Shaping a nanobody against an RmlD-like domain

The target is an RmlD-like substrate binding domain-containing protein from Methylophilaceae, of which the sequence below may be one domain. Its site combines a largely hydrophobic helix face with neighboring strands and loops.

Target sequence: MKLDHFKHLFFVSSTRVYGQKTTKILSELDIAEPSDYGGEALMEAETVARQLKDKATILRLSGIYGPNRKRMIQLAQSNPGNWPATNNWSNRIHEEDAARFIVFLMKRIMMNESIEPLYLVTDGVPTKQYDVLTWIRNRLQLTTDTIELPILESGKQLQSVLLNQTGFVLKYPDFTYGYEAIID

Starting nanobody: QVQLVESGGGLVQAGGSLRLSCAASGYISDISTLGWFRQAPGKEREGVAAMLVLFSFPLYADSVKGRFTISRDKGKNTVYLQMDSLKPEDTATYYCAAASGIIILDFYDQWGQGTQVTVSS

Modelled complex:
Amino acid sequence: MKLDHFKHLFFVSSTRVYGQKTTKILSELDIAEPSDYGGEALMEAETVARQLKDKATILRLSGIYGPNRKRMIQLAQSNPGNWPATNNWSNRIHEEDAARFIVFLMKRIMMNESIEPLYLVTDGVPTKQYDVLTWIRNRLQLTTDTIELPILESGKQLQSVLLNQTGFVLKYPDFTYGYEAIID
Amino acid sequence: QVQLVESGGGLVQAGGSLRLSCAASGYISDISTLGWFRQAPGKEREGVAAMLVLFSFPLYADSVKGRFTISRDKGKNTVYLQMDSLKPEDTATYYCAAASGIIILDFYDQWGQGTQVTVSS
């Protein structure tokens, strides 16, 4: 790979730009409606990056996890009484797959193949926070008998429509694959 | 502003090893990519290895894959290039470079002074 001859910007944005309250599954095809200062700032930065037109790609990443981001494992090991007060939908992407997707796009550009200006980078398996934490806790052989699910549920569910259309294959297609690789 | 200082170059026999270091100082919180480049006399500068910092993900030129390893010490803000199985063709001045802010793989805006690596046959 010729690292010094590649002229393309990958702007790492966030699914935080999707601030709308909805039960609809959202994707790259939906208008992002940020609802906080961070989401609004990211949308402004995306607009600046798009001024490079075909030399820039926006990547909206969902929650990054992996060997260098073990917060959910630490939370699962903690007292369940200290877990989040709501059982929200959560979305994630393994850190290796996020990097691998960037490399995949780089290779397509170098082969003069078209790419989209925007991708939602998520594994496409929205999962409620407590289901993820309970699964991890079971894998660590810690008790789950006293875990009470919070009544209020919210959060957004995301799909990676354009990413999937590229034929890119996730190494970690859902959180169970990713966390199994970290835990063992 | 980021300052980059390379060290670890020298003369080594073919088949030997060297470890280059690049210490970063200044406003390092914005670094998105750290890379190693090299330039042999009469040749164009070429990328050797890079680290996508956000993902702790290494990239390698095909000519060094399997022989060179990029790594990072988060505590010291230092990136390393371990060079094994060195060949005379690896003789060059090696430069450390950084890209800030957005992930930009070809817009390195901070460069070190370079360190010489000479591989004798």
């Amino acid at each position: 790979m010729k690292l010094d001859h590649f002229k393309h910007l990958f702007f790492v944005s966030s699914t935080r730009v999707y601030g709308q309250k909805t039960t609809k599954i959202l994707s790259e095809l939906d208008i992002a409606e940020p609802s906080d200062y961070g989401g609004e700032a990211l949308m402004e930065a995306e607009t600046v990056a798009r001024q490079l037109k075909d030399k820039a790609t926006i990547l909206r990443l969902s929650g990054i996890y992996g060997p260098n981001r073990k917060r959910m494992i630490q939370l699962a090991q903690s007292n369940p009484g200290n877990w989040p007060a709501t059982n929200n939908w959560s979305n994630r992407i393994h850190e290796e797959d996020a990097a691998r997707f960037i490399v995949f796009l780089m290779k397509r550009i170098m082969m003069n193949e078209s790419i989209e200006p925007l991708y939602l980078v998520t594994d496409g398996v929205p999962t409620k926070q407590y289901d993820v934490l309970t699964w991890i806790r079971n894998r660590l052989q810690l008790t789950t008998d006293t875990i009470e699910l919070p009544i209020l549920e919210s959060g957004k569910q995301l799909q990676s429509v354009l990413l999937n259309q590229t034929g890119f294959v996730l190494k970690y297609p859902d959180f169970t694959y990713g966390y199994e690789a970290i835990i063992d | 502003q980021v300052q980059l200082v390379e060290s670890g170059g020298g003369l080594v026999q073919a088949g030997g090893s060297l470890r280059l270091s690049c210490a970063a100082s200044g406003y390092i919180s914005d670094i998105s990519t750290l890379g190693w480049f090299r330039q042999a006399p009469g040749k164009e500068r070429e990328g050797v290895a890079a680290m996508l910092v956000l993902f702790s993900f290494p990239l390698y030129a095909d000519s060094v894959k399997g022989r060179f390893t990029i790594s990072r010490d988060k505590g010291k803000n230092t990136v390393y290039l371990q060079m094994d199985s060195l060949k005379p063709e690896d003789t060059a001045t090696y430069y450390c470079a950084a890209a800030s802010g957005i992930i930009i793989l070809d817009f390195y805006d901070q460069w070190g002074q370079g360190t010489q690596v000479t591989v004798s046959s």

None of these nanobodies has been made or assayed; all structures and outcomes are computed. Numbering runs sequentially along each chain, without an antibody scheme. Each candidate mutates the template, meaning the best binder so far, and is compared with it.

Candidate 1 carries L54F and F57V in CDR2. Binder L54 rests on target V12 and I64 and hydrogen bonds through its backbone to R69, while binder F57 lies against target A99 and R100. The result is a large predicted loss. No reliable pose emerges; a ring may crowd position 54, or valine may cover too little helix.

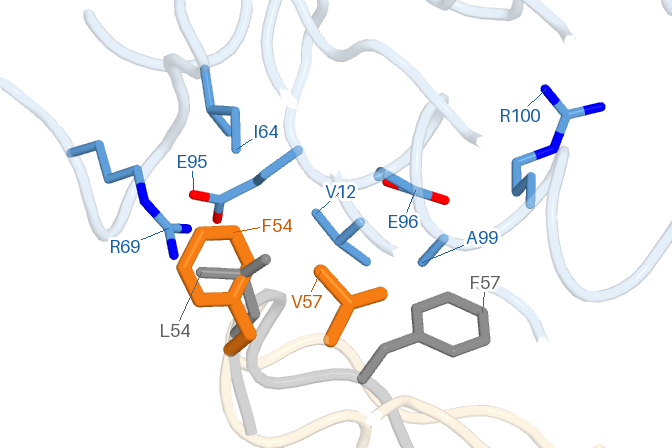
L54F and F57V near target V12, I64, A99 and R100, with old side chains gray, new ones orange and target residues blue. Each close-up shows one of several predicted models, with close polar atoms joined by dashes; only those that persist from model to model count as bonds in the text.

Candidate 2 combines S56T, F57I and I103M. Binder S56 grazes target N68, F57 covers target A99 and R100, and I103 in CDR3 pairs backbones with target F10 while touching V12. It ranks far lower and cannot be placed with confidence. Losing the ring at 57 is one possible cause, shared with candidate 1.

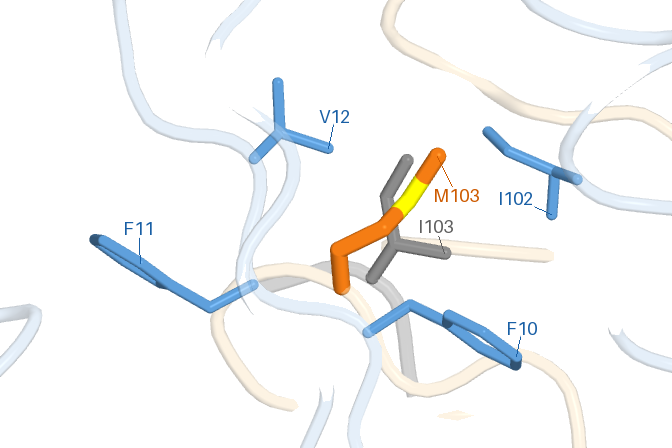
I103M beside target F10, F11 and V12.

Candidate 3 makes I103F, at that same strand contact, and L105K, replacing a leucine that leans on target M106. The pair is expected to help, and this becomes the template. The binder shifts: F103 meets target L9, and K105 has no stable partner. Binder D62 loses its hydrogen bond to target M1, and binder I102 and I104 leave target L9. The new ring may compensate, but the rearrangement obscures each mutation's share.

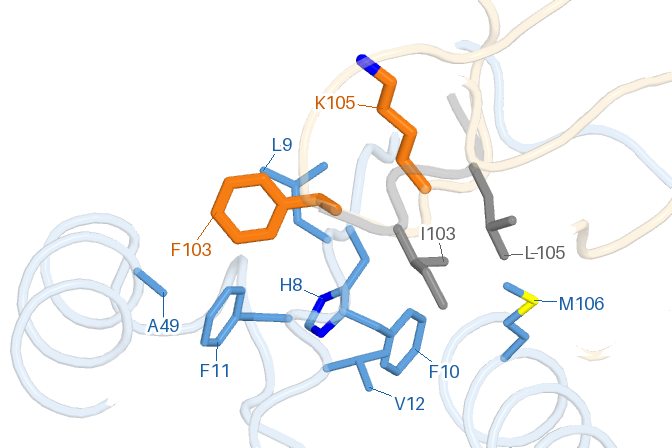
I103F and L105K with target L9, F10 and M106.

Candidate 4 introduces F55Q, I102D and K105G. Binder F55 sits among target L61, E95, A98, A99 and I102, whereas binder I102 and K105 lack lasting contacts. It scores far below the template, with no dependable pose. Polar glutamine is probably a poor match for the mostly nonpolar pocket around F55.

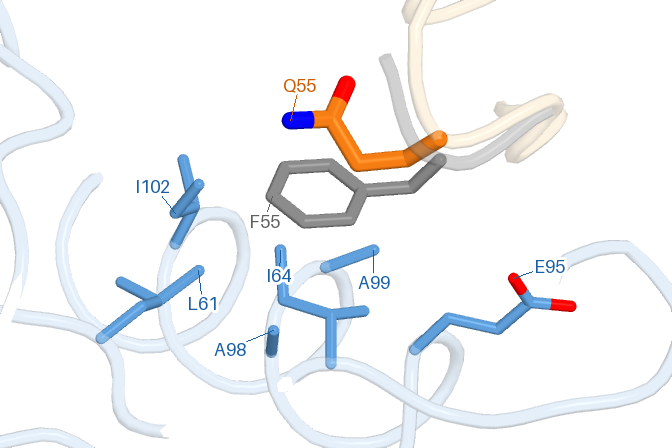
F55Q, overlaid on the template's pose, among target L61, A98, A99 and I102.

Candidate 5 pairs F55S, in that pocket, with S56T, at the light contact with target N68. These are predicted to be strongly deleterious. The placement is uncertain, but small, polar serine would likely leave the pocket unfilled.

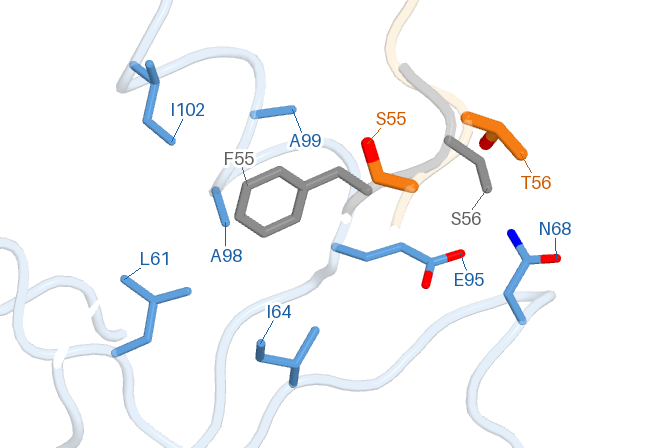
F55S and S56T, overlaid on the template's pose, near target L61, N68 and A98.

Candidate 6 brings L52Y and D106Y, changing binder residues that only brush target A99 and K7, respectively. A large predicted loss follows, without a credible pose. Such faint contacts do not explain it, though there may be no room for tyrosine.

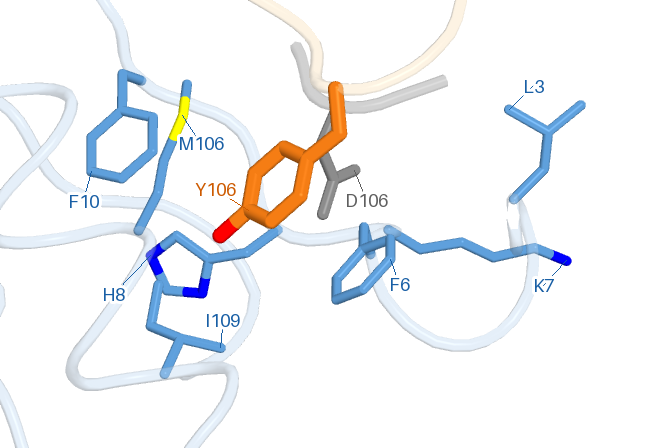
D106Y near target F6, K7 and H8.

Candidate 7 contains L52I, F55Q and F107Y. Binder L52 skims target A99, F55 fills its pocket, and F107 lies along target K7. The set is expected to hurt badly. No clear binding mode remains, and glutamine at 55 is again a plausible culprit, although it never appears alone.

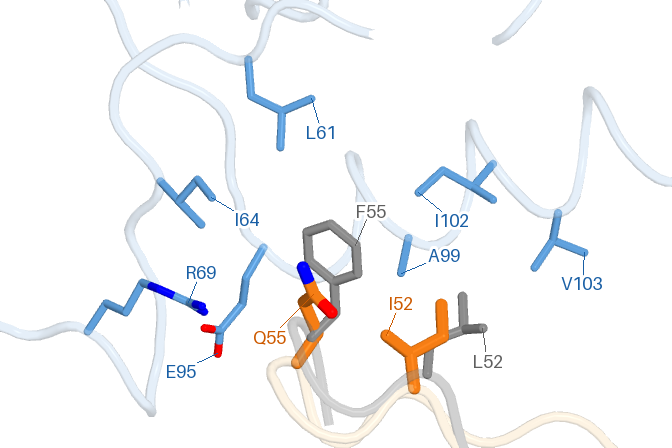
F55Q and L52I, overlaid on the template's pose, with target L61, A99 and I102.

Candidate 8 makes F55L in the pocket and I104V, where the isoleucine touches target F10 and M106. It ranks much lower, and its pose is unresolved. Both replacements are hydrophobic but smaller, which suggests that size and shape matter at one or both positions.

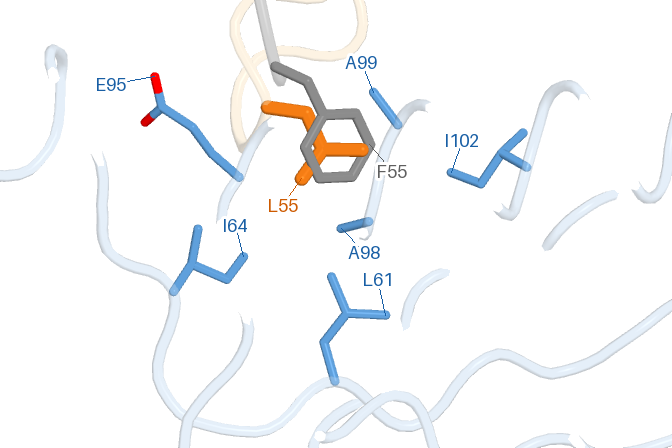
F55L among target L61, I64, A98 and I102.

Candidate 9 has the single mutation D109E, at a CDR3 residue with no consistent target contact. It scores above the template and replaces it. E109 just reaches target M1. Glutamate keeps the charge and adds one methylene, so reach may matter, but this marginal contact hardly explains the gain.

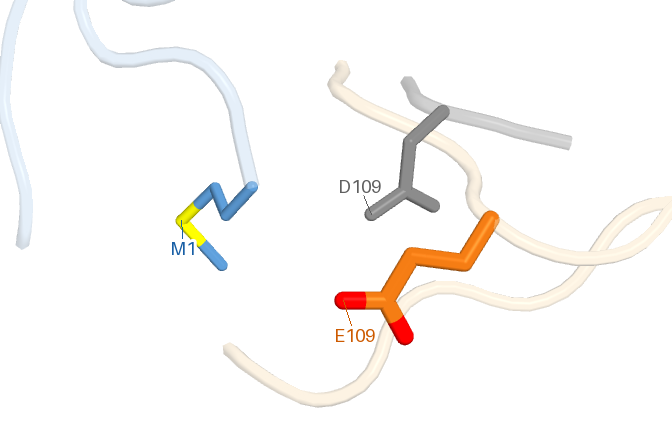
D109E beside target M1.

Candidate 10 alters CDR3 with G101F, F103L and K105G. Binder G101 has no regular partner, F103 rests on target M1, F6 and L9, and K105 grazes target H5, F6 and K7. The combination is predicted to be beneficial, and all three mutations carry forward. F101 now lies on target L9 and F11, L103 retains target F6 and L9, and G105 brushes target H5. Added hydrophobic cover on the strand is a reasonable explanation, though glycine at 105 could also help the loop settle.

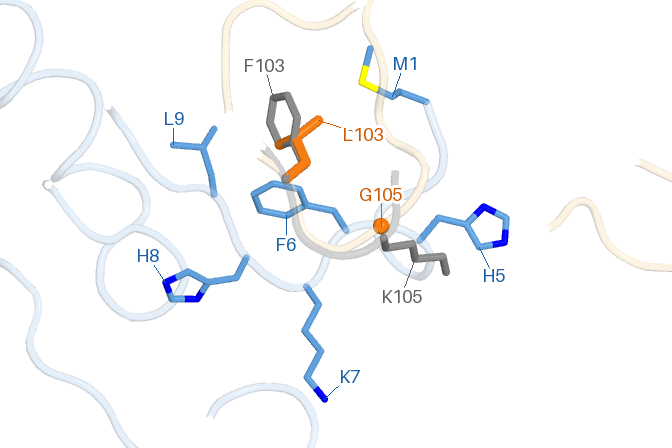
F103L and K105G with target H5, F6, K7 and L9.

Candidate 11 carries F55Y and F57L. Binder F55 still occupies its pocket, and F57 contacts target A99. The predicted loss is large, and no trustworthy pose is found. Burying a tyrosine hydroxyl without a partner may be costly, as may removing the ring at 57.

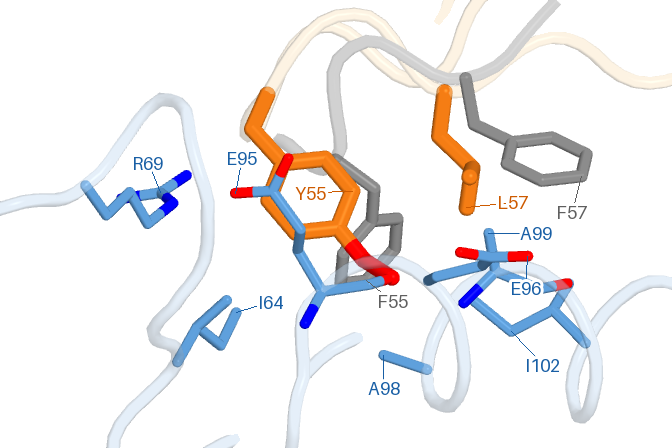
F55Y and F57L near target E95, A98, A99 and I102.

Candidate 12 makes I102F and I104E. In the current template, binder I102 pairs backbones with target F10 and nestles against target F10 and I102. Binder I104 forms backbone hydrogen bonds with target K7 and H8, and presses on those residues and on target F10, M106, I109 and M110. This candidate scores far below the template. Its pose is indeterminate, but a charge in that hydrophobic patch is probably unfavorable, and phenylalanine may be too bulky at 102.

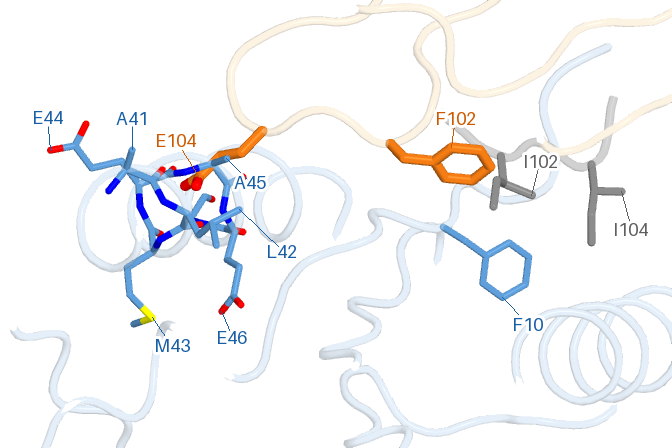
I104E and I102F, overlaid on the template's pose, with target F10 and A41 through T47.

Candidate 13 combines I104R, at the same patch, with G105T, where glycine lightly touches target H5. The mutations are expected to hurt severely. The binder moves, leaving R104 against only target K7 and T105 grazing target F6. Binder I102 loses its backbone bond to target F10, and binder L103 leaves target L9. Together with I104E, this suggests that the patch accepts neither charge, although both mutations have companions.

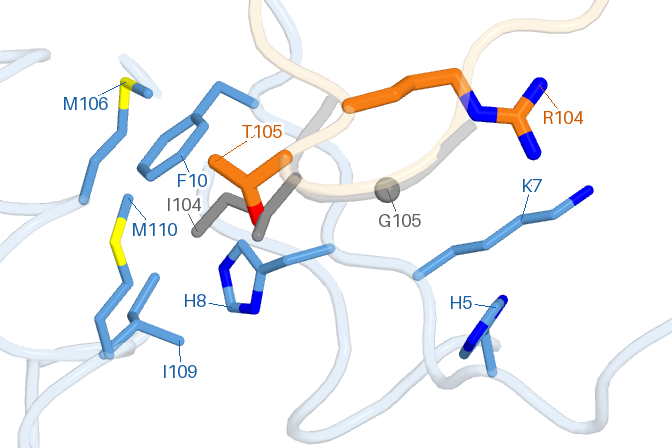
I104R and G105T near target H5, K7, F10 and M106.

Candidate 14 joins F55L in the pocket to F57W at the contact with target A99. It ranks far lower. L55 keeps target E95, A98 and A99 but misses target L61 and I102, while W57 spreads over target E96, A99 and V103. Broader coverage of the helix apparently cannot make up for an underfilled pocket, and tryptophan may itself fit poorly.

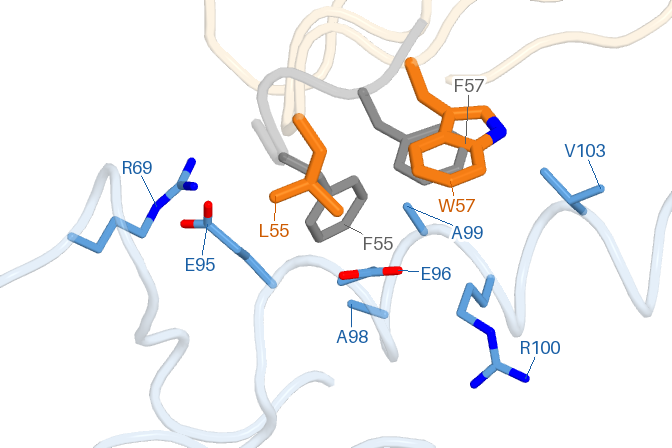
F55L and F57W against target E95, E96, A99 and V103.

Candidate 15 adds two hydroxyls through F57Y and F101Y. Binder F57 touches target A99, and F101 covers target L9 and F11. The outcome is a predicted gain, and both mutations are kept. Y57 stays on target A99 and Y101 retains only target L9, while binder L103 loses its packing against target F6 and L9. These contacts do not explain the gain; perhaps tyrosine suits partly exposed positions.

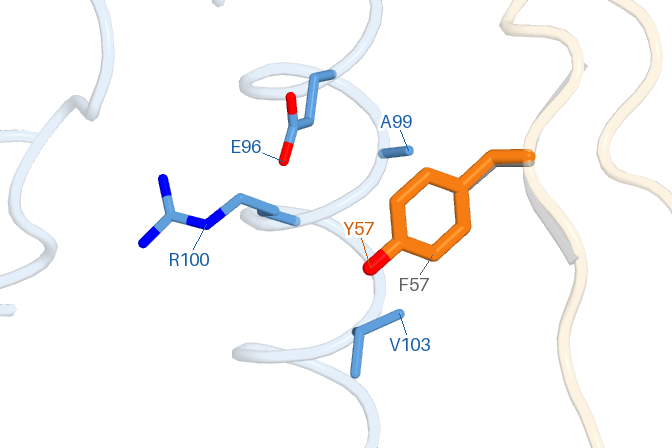
F57Y beside target E96, A99, R100 and V103.

Candidate 15 is the best design overall, ranking far higher than the start, with a confidently predicted interface. It differs from the starting nanobody by F57Y, G101Y, I103L, L105G and D109E.

Final nanobody: QVQLVESGGGLVQAGGSLRLSCAASGYISDISTLGWFRQAPGKEREGVAAMLVLFSYPLYADSVKGRFTISRDKGKNTVYLQMDSLKPEDTATYYCAAASYILIGDFYEQWGQGTQVTVSS

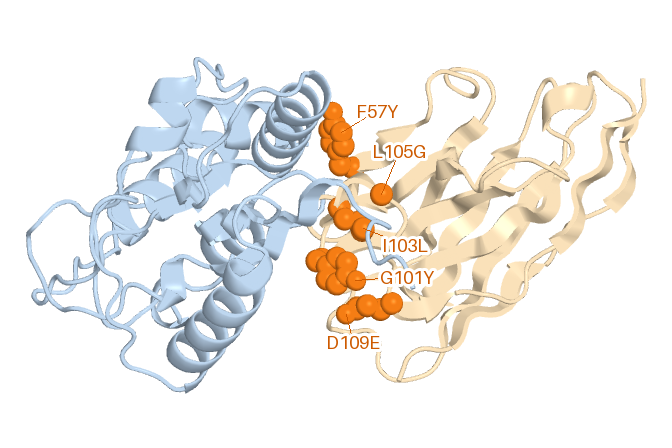
The whole final complex, with the target pale blue, the binder pale orange and side chains that differ from the start as orange spheres.

The predictions favor a binder that holds this target with two loops. In CDR2, phenylalanine at 55 fills the pocket lined by target L61, I64, E95, A98, A99 and I102. Beside it, leucine at 54 touches target V12 and bonds through its backbone to R69, and a single aromatic ring at 57, phenylalanine or tyrosine, covers target A99.

In CDR3, they favor isoleucines at 102 and 104, which pair backbones with the target strand at K7, H8 and F10 while tucking their side chains between strand and helix. An aromatic residue at 101 covers target L9, and binder D106 and F107 add backbone hydrogen bonds to target H5. Glutamate is preferred to aspartate at binder 109, the only mutation assessed alone.

The predictions argue against smaller or more polar residues at binder 55, charged or shorter ones at 104, and, less clearly, aliphatic ones at 57 or extra bulk at 52, 54, 102 and 106. Because those mutations all come in combinations, each warning remains an inference.